Nanobody edits against a RelE/ParE family toxin

The starting design is a 122-residue nanobody (VHH) that rests its three CDR loops on the strands and neighbouring loops of its target, a type II toxin-antitoxin system RelE/ParE family toxin from the Parcubacteria group. The structures and binding effects described here are plausible, but all are computed predictions rather than measurements.

Target, possibly one domain of the protein: MNIIRTDDFESSFLKLPLEIQRLYSTQAKRFRENWRDPRLHIKKVRGLAHVFSFRITRRYRVLFYFQNAETAIFFDVDHRKDVYE

Starting design: QVQLVESGGGSVQAGGSLRLSCAASGSISSFDRVGWYRQAPGKQRELVAAILGPRYIRYADFVKGRFTISRDNAKNTVYLQMNSLKPEDTAVYYCKATKFGISDGSGAVEYWGQGTQVTVSS

Predicted structure:
Amino acid sequence: MNIIRTDDFESSFLKLPLEIQRLYSTQAKRFRENWRDPRLHIKKVRGLAHVFSFRITRRYRVLFYFQNAETAIFFDVDHRKDVYE
Amino acid sequence: QVQLVESGGGSVQAGGSLRLSCAASGSISSFDRVGWYRQAPGKQRELVAAILGPRYIRYADFVKGRFTISRDNAKNTVYLQMNSLKPEDTAVYYCKATKFGISDGSGAVEYWGQGTQVTVSS
């Protein structure tokens, strides 16, 4: 799976704690090898038919959509404030 | 085609408030992601706030609780309430809307407004 990262993603990524940036690299490698890897915990975003997420940790996720069968677009990464709700 | 029209910009003193509106026209019945961006002279355009789907809201760190984004689906309009304005908030503010799941090979379509000027005097 090819990965393209948007400017919005890059801006958000640089603001993450360095530990989360490091853990992202592990998860991004898994996504490239097999986006269906169960360790990614891929979910469809509630209320959106075409937007998905995968976990970096319990509190951080990457938001993405598929451009086509071979390429995913990472457009955001953020703190999941609803994890404890 | 969808067109986005921003309104509500203007000049205010520091500490003041403004409410920006972004009205959509055209055939799209809803947007999947809507947001506000800003661009000051000589700087890159930056995200201010966005709504993803029905209830996921994101703010830039510099907002620090001063701005509130909201959406009225019946009017196909998105708002930005800006309080406690500072001179550094001076910029052109742009509305952006995205529809995902476009089968034309792009995966998404994006629309931008023409922008509205916000000027905050000290």
């Amino acid at each position: 799976m090819n990965i393209i990262r948007t400017d919005d993603f890059e801006s958000s990524f640089l603001k993450l704690p360095l530990e989360i940036q490091r853990l992202y690299s592990t998860q991004a490698k898994r996504f490239r090898e097999n986006w269906r890897d169960p360790r990614l915990h891929i979910k469809k975003v509630r209320g959106l038919a075409h937007v998905f997420s995968f976990r970096i940790t319990r509190r951080y996720r990457v938001l993405f959509y598929f451009q086509n069968a071979e390429t995913a677009i990472f457009f955001d990464v953020d703190h999941r404030k609803d994890v404890y709700e | 085609q969808v067109q986005l029209v921003e309104s509500g910009g203007g000049s205010v003193q520091a500490g003041g408030s403004l409410r920006l509106s972004c009205a959509a026209s055209g055939s799209i019945s809803s947007f999947d992601r809507v947001g506000w961006y800003r661009q000051a002279p000589g700087k890159q355009r930056e995200l201010v706030a966005a709504i993803l789907g029905p209830r996921y809201i994101r703010y830039a760190d510099f907002v620090k609780g001063r701005f509130t984004i909201s959406r009225d689906n019946a009017k196909n309009t998105v708002y930005l309430q800006m309080n406690s304005l500072k001179p550094e908030d001076t910029a052109v503010y742009y509305c952006k809307a995205t529809k995902f799941g476009i089968s034309d090979g792009s995966g998404a379509v994006e629309y931008w407004g023409q922008g509205t000027q916000v000027t905050v005097s000290s």

Numbering runs sequentially along each chain and follows no antibody scheme. The binder's Phe100 lies against a hydrophobic patch formed by target Val51, Tyr65 and Phe75. Around it, binder Ala108 meets target Tyr65, binder Leu52 covers target Leu48 and Phe75, and binder Asp32 leans on that same leucine. Binder Arg33 rests on target Phe75 and forms a salt bridge with target Asp8, which also hydrogen-bonds to framework Tyr37. In CDR2, Arg58 bonds to the target's Ser12 and Asp76, Tyr56 hydrogen-bonds to its Asp78, and Arg55 sits near the like charge of its Arg46.

The first mutant combines G53V and Y56F in CDR2 and is predicted to bind far more weakly than the start. Binder Gly53 only grazes target Leu48, while binder Tyr56 bonds to target Asp78, and with both changed the model finds no reliable placement. Phenylalanine lacks the hydroxyl for that bond and valine may crowd the loop, but the two effects cannot be separated.

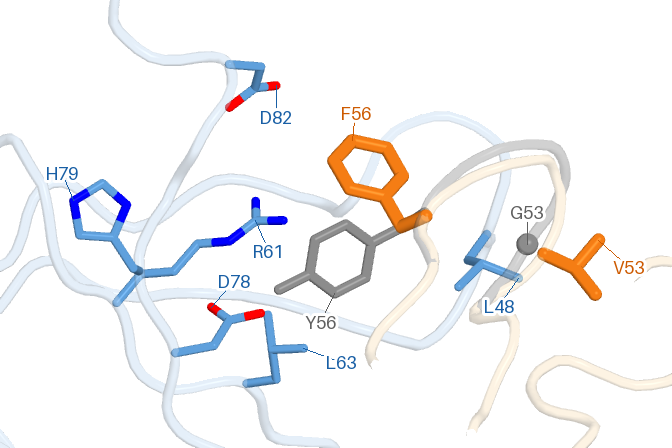
G53V and Y56F overlaid on the earlier pose near target Leu48 and Asp78, with old side chains gray, new ones orange and target residues blue. Dashes in these pictures mark polar contacts in a single prediction; the text follows the consensus of the predictions, so the two can differ.

With F100W in CDR3, the modelled interaction gets much weaker. The phenylalanine spans target Val51, Tyr65 and Phe75, whereas the tryptophan version has no dependable pose. Both residues are aromatic, so the larger indole ring is probably a poor match for the shape of this patch.

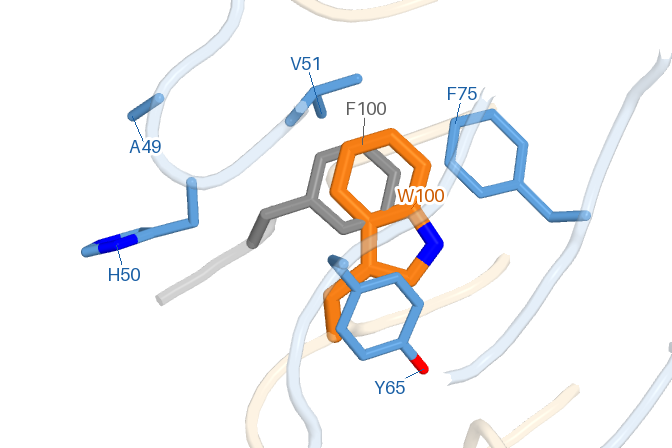
F100W beside target Val51, Tyr65 and Phe75.

Y56P in CDR2 together with S106G in CDR3 is predicted to bind better, and both edits are carried into a new running best. Proline gives up the hydrogen bond to target Asp78 and has no lasting contact, while binder position 106 only skims the target before and after. The nanobody shifts, however: its Gly107 now makes backbone hydrogen bonds with target Phe66 and Gln67, and its Asp61 reaches target Lys15, though its Arg58 sits less snugly on target Asp76. A stiffer CDR2 and a more pliable CDR3 may allow this seating, but this mutant does not separate their roles.

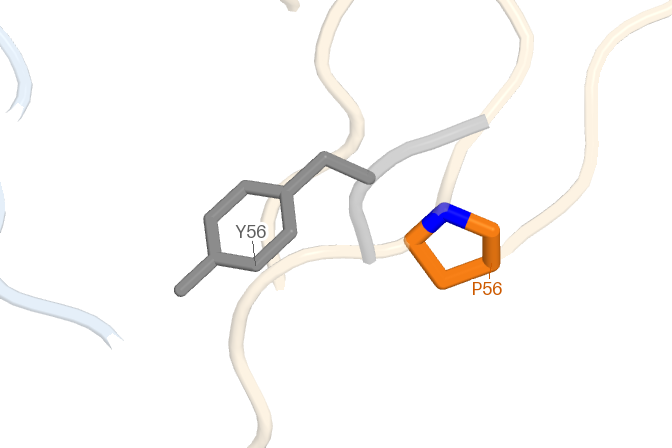
Y56P, with the old binder overlaid on the new pose and no target residue near enough to draw.

The CDR2 pair L52K and G53A makes the nanobody much less likely to bind, by the model. Binder Leu52 ordinarily covers target Leu48 and Phe75, with binder Gly53 at the edge of that contact, and the mutant cannot be placed with confidence. A charged lysine on this greasy surface is a plausible cause, although losing the glycine may also matter.

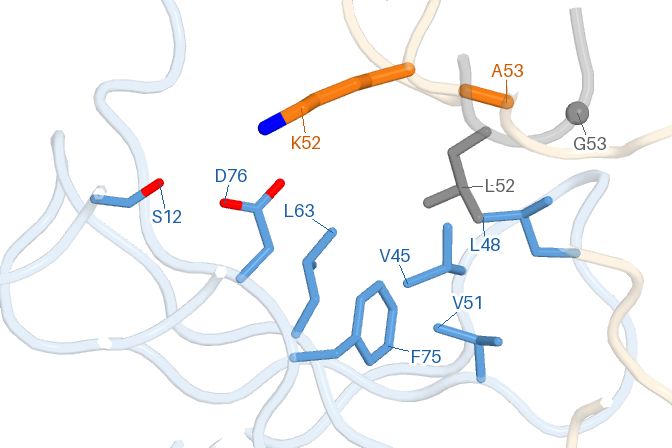
L52K and G53A near target Leu48, Val51 and Phe75.

G107K is predicted to bind far worse than the running best. The glycine's backbone bonds to target Phe66 and Gln67 give way to a faint contact with Gln67, and binder Asp61 leaves target Lys15. Pairing with this strand may require a close approach or backbone angles that come most easily to glycine.

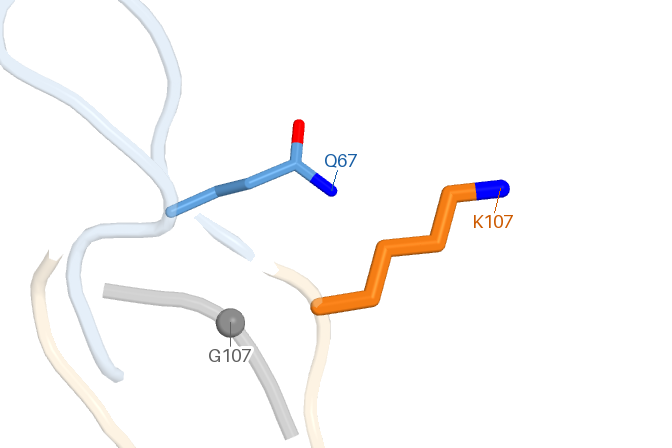
G107K beside target Gln67, with the old binder overlaid on the new pose.

After G101I in CDR3, the modelled interaction is much weaker. The glycine merely brushes target His50, and with isoleucine no convincing complex forms. A branched side chain next to binder Phe100 could distort the loop that presents the ring.

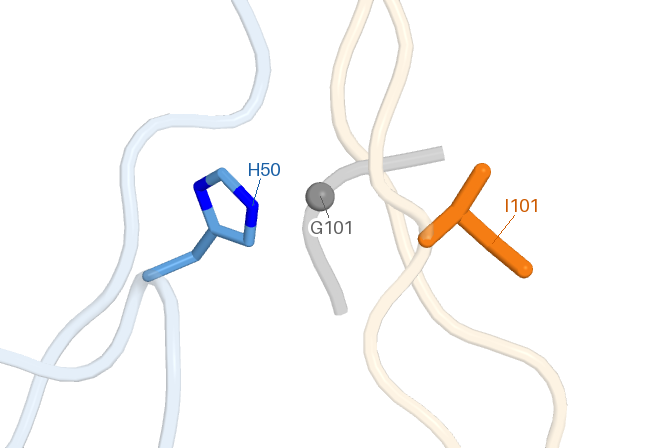
G101I next to target His50.

A mutant carrying G101R and G106L is predicted to bind much more weakly. These binder glycines make only light contact, the former with target His50 and the latter with target Phe66 and Gln67, yet replacing them leaves the pose uncertain. Their value may lie in the shapes they let CDR3 adopt.

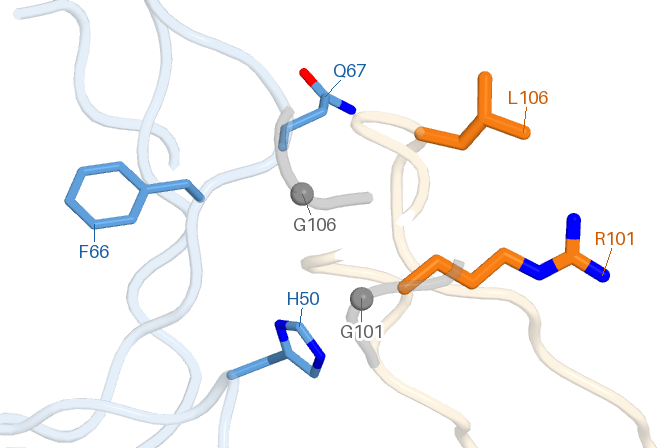
G101R and G106L overlaid on the earlier pose, with target His50, Phe66 and Gln67.

R58K in CDR2 is predicted to bind more tightly and joins Y56P and S106G in the running best. Like arginine, lysine hydrogen-bonds to target Ser12 and forms a salt bridge with target Asp76. It loses a hydrogen bond to the backbone of target Val77 but adds a salt bridge with target Asp78. Its compact charged tip seems better placed to serve both aspartates than arginine's broad, flat group.

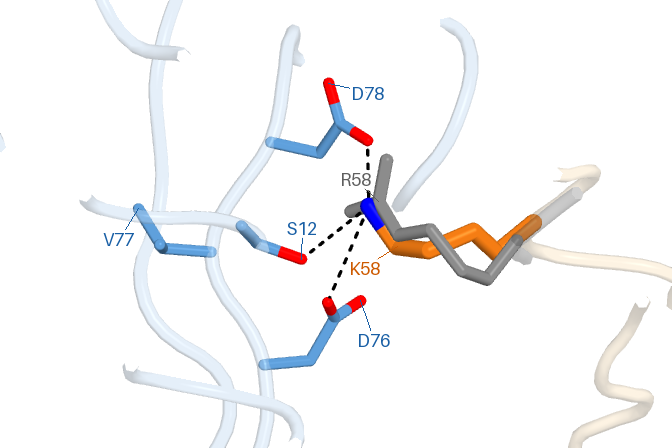
R58K among target Ser12, Asp76, Val77 and Asp78.

By the model, G101L is far less likely to bind than this new running best. Leucine touches target His50 as lightly as glycine does, while binder Ile102 settles against that histidine and binder Gly105 gains a backbone hydrogen bond with target Asn68. These added contacts do not explain the result, and strain in the loop is only a possibility.

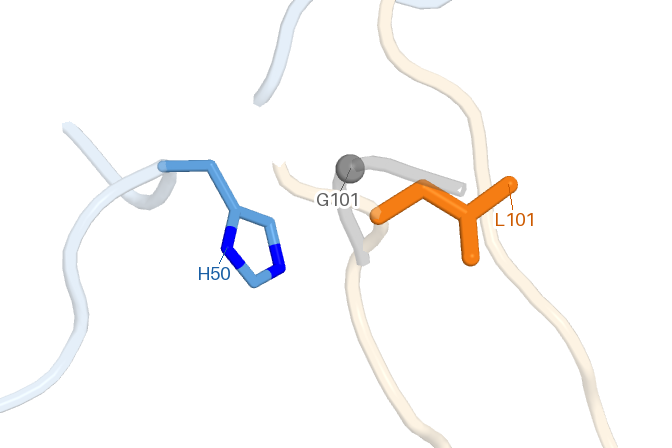
G101L next to target His50.

P56Y, which restores the original tyrosine, is predicted to bind much worse. Proline just reaches target Asp82, whereas tyrosine lies against target Val45 and Val83 without recovering its bond to target Asp78. This single reversal shows that proline matters to the running best. Since it touches so little, its contribution is probably to the shape of CDR2.

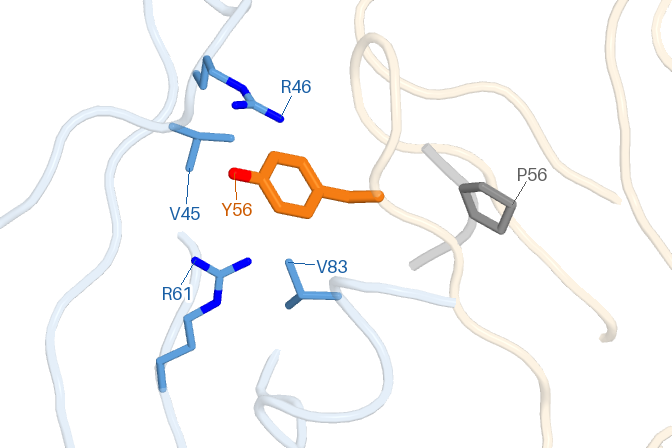
P56Y near target Val45 and Val83, with the old binder overlaid on the new pose.

The modelled interaction gets weaker with A108L in CDR3. Alanine fits against target Tyr65, but leucine only grazes that residue and target Thr6, and the nanobody moves. Binder Leu52 gains contact with target Phe75 as binder Arg33 loses it, binder Asp32 leaves target Leu48, and binder Gly107 loses its bond to target Phe66. Binder Glu110 also ends up near the like charge of target Asp8. The larger side chain appears to lever the interface out of register.

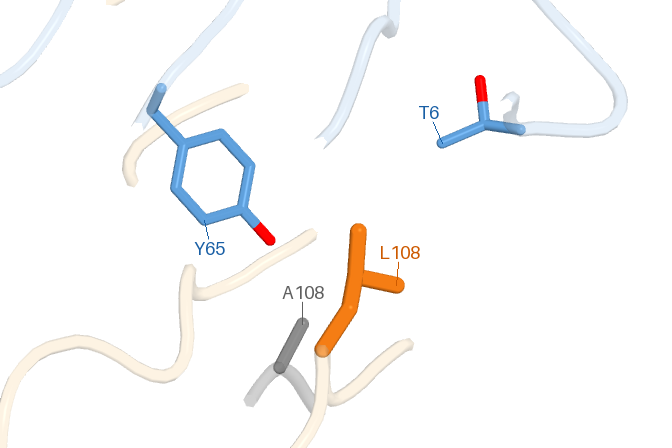
A108L beside target Thr6 and Tyr65, with the old binder overlaid on the new pose.

G53I with R55L gives a mutant predicted to bind far more weakly. Replacing binder Arg55 removes a positive charge near target Arg46, which might seem helpful, but no trustworthy pose remains. Isoleucine may not fit where binder Gly53 skirts target Leu48, so the effect of removing the charge alone stays unknown.

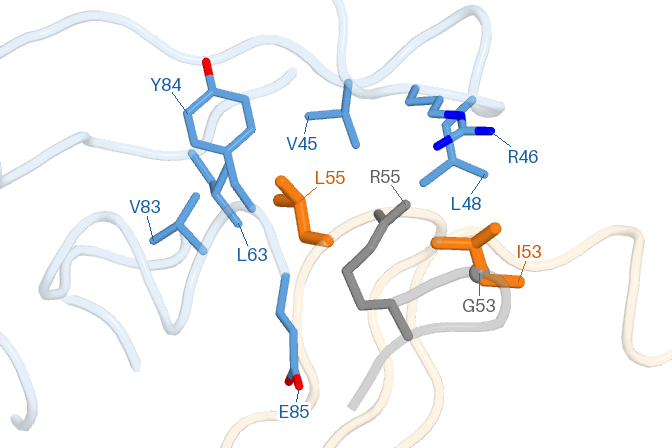
G53I and R55L overlaid on the earlier pose, near target Arg46 and Leu48.

D32V in CDR1 leaves the nanobody much less likely to bind, by the model. Aspartate rests on target Leu48, and although valine looks a natural partner for leucine, the mutant finds no settled position. That contact does not account for the loss; the aspartate may help to hold the binder's loops in shape.

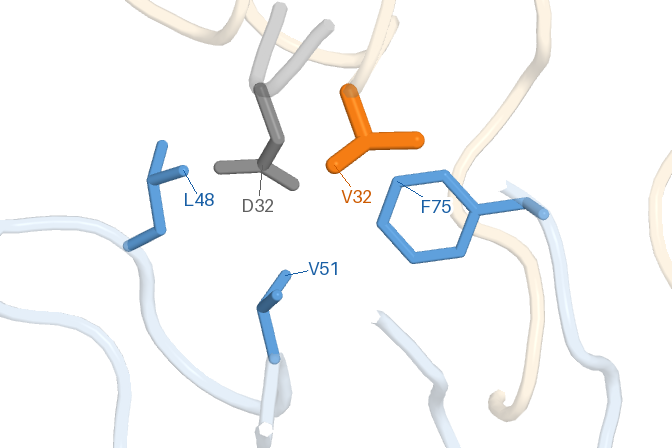
D32V near target Leu48, Val51 and Phe75.

Combining V34L in CDR1 with P56Y yields a design predicted to bind far worse. Binder position 34 has no persistent target contact with either side chain, and the tyrosine trades proline's slight contact with target Asp82 for target Val45 and Tyr84. The pose shifts, binder Leu52 replaces binder Arg33 on target Phe75, and binder Gly107 loses its strand pairing. P56Y is costly alone, so the part played by V34L is unclear.

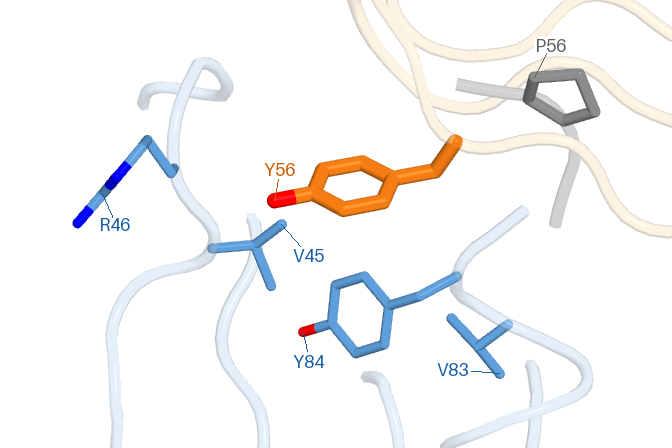
P56Y among target Val45, Arg46, Val83 and Tyr84.

When P56Y is paired with G101L, the modelled interaction becomes much weaker. Unlike proline, the tyrosine lies against target Val45, Arg46 and Tyr84 and hydrogen-bonds to the Arg46 backbone, while the leucine loses glycine's light touch on target His50. Binder Pro54, Lys58 and Ile102 gain packing against target Gly47, Asp76 and His50, respectively. The extra contacts do not explain the outcome, but it agrees with what each edit does alone.

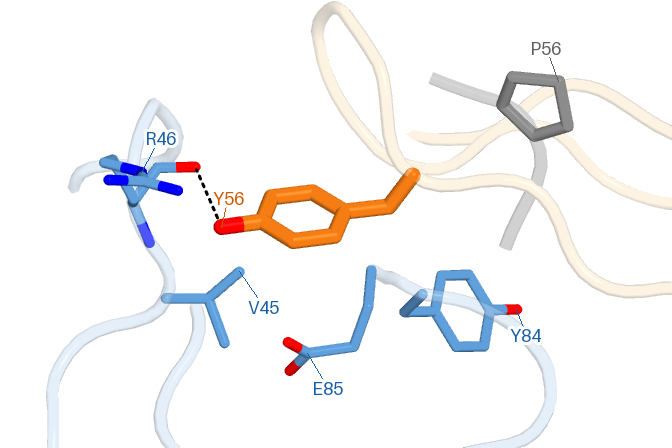
P56Y near target Val45, Arg46 and Tyr84, with the old binder overlaid on the new pose.

The mutant with R33S and L52N is predicted to bind much more weakly. In the running best, Arg33 pairs with target Asp8 and rests on target Phe75, and binder Leu52 covers target Leu48. With short polar residues at both sites, the model cannot dock the nanobody reliably, plausibly because a salt bridge and hydrophobic cover disappear together.

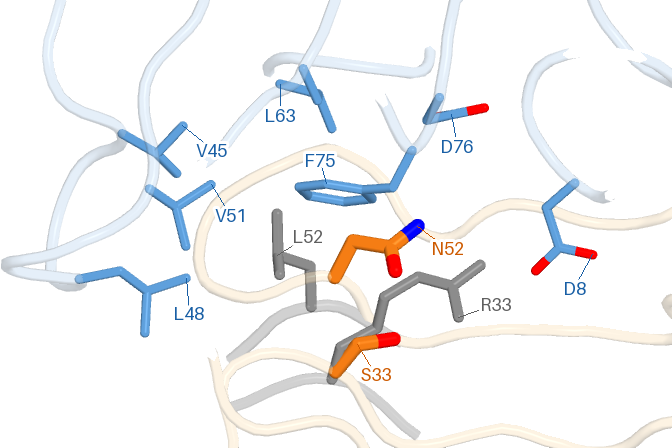
R33S and L52N overlaid on the earlier pose, near target Asp8, Leu48 and Phe75.

G101T plus G105F makes binding far less likely, by the model. Binder Gly101 brushes target His50 and binder Gly105 skims the target from Phe66 to Ala69, but the mutant has no well-defined pose. A phenyl ring may not fit so near the strand, though the other results at binder position 101 suggest that threonine could be enough.

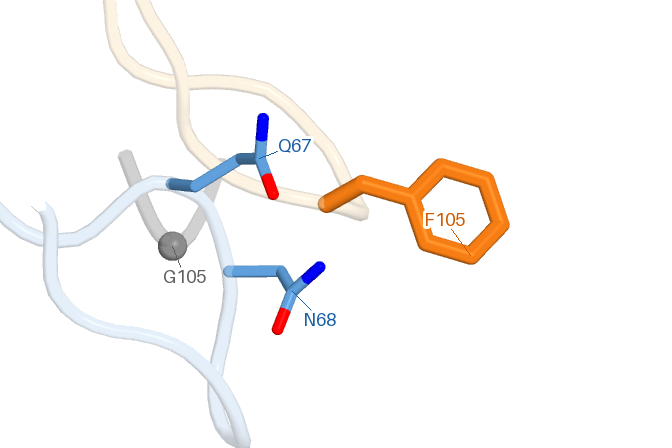
G105F overlaid on the earlier pose, beside target Gln67 and Asn68.

The best design overall carries Y56P, R58K and S106G. It is predicted to bind far better than the start, with moderate confidence in the modelled interface.

Final design: QVQLVESGGGSVQAGGSLRLSCAASGSISSFDRVGWYRQAPGKQRELVAAILGPRPIKYADFVKGRFTISRDNAKNTVYLQMNSLKPEDTAVYYCKATKFGISDGGGAVEYWGQGTQVTVSS

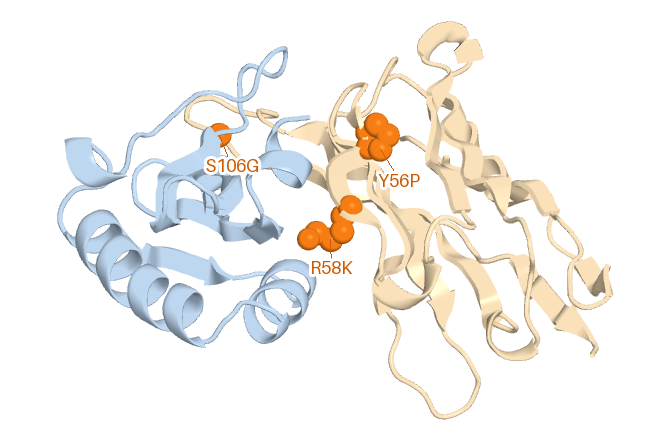
The final complex, with the target pale blue, the binder pale orange and side chains that differ from the start as orange spheres.

The predictions favor a binder that covers the target's hydrophobic patch with closely fitting side chains: phenylalanine at position 100 against target Val51, Tyr65 and Phe75, alanine at 108 against target Tyr65, and leucine at 52 with aspartate at 32 against target Leu48. Positive charges meet the nearby acids. Binder Arg33 and Lys96 pair with target Asp8, supported by a hydrogen bond from binder Tyr37, and lysine is preferred to arginine at binder position 58, where it reaches target Ser12, Asp76 and Asp78.

The predictions also favor binder residues that probably set loop shape: proline at 56, glycine at 101, and glycine at 107 for backbone pairing with target Phe66 and Gln67. The binder's glycines at 53, 105 and 106 look worth keeping, although, like its Arg33 and Leu52, they are tested only in paired edits. The changes to avoid are extra bulk at binder positions 100 and 108, side chains in place of the CDR3 glycines, and tyrosine in place of the proline, even when these add contacts with the target.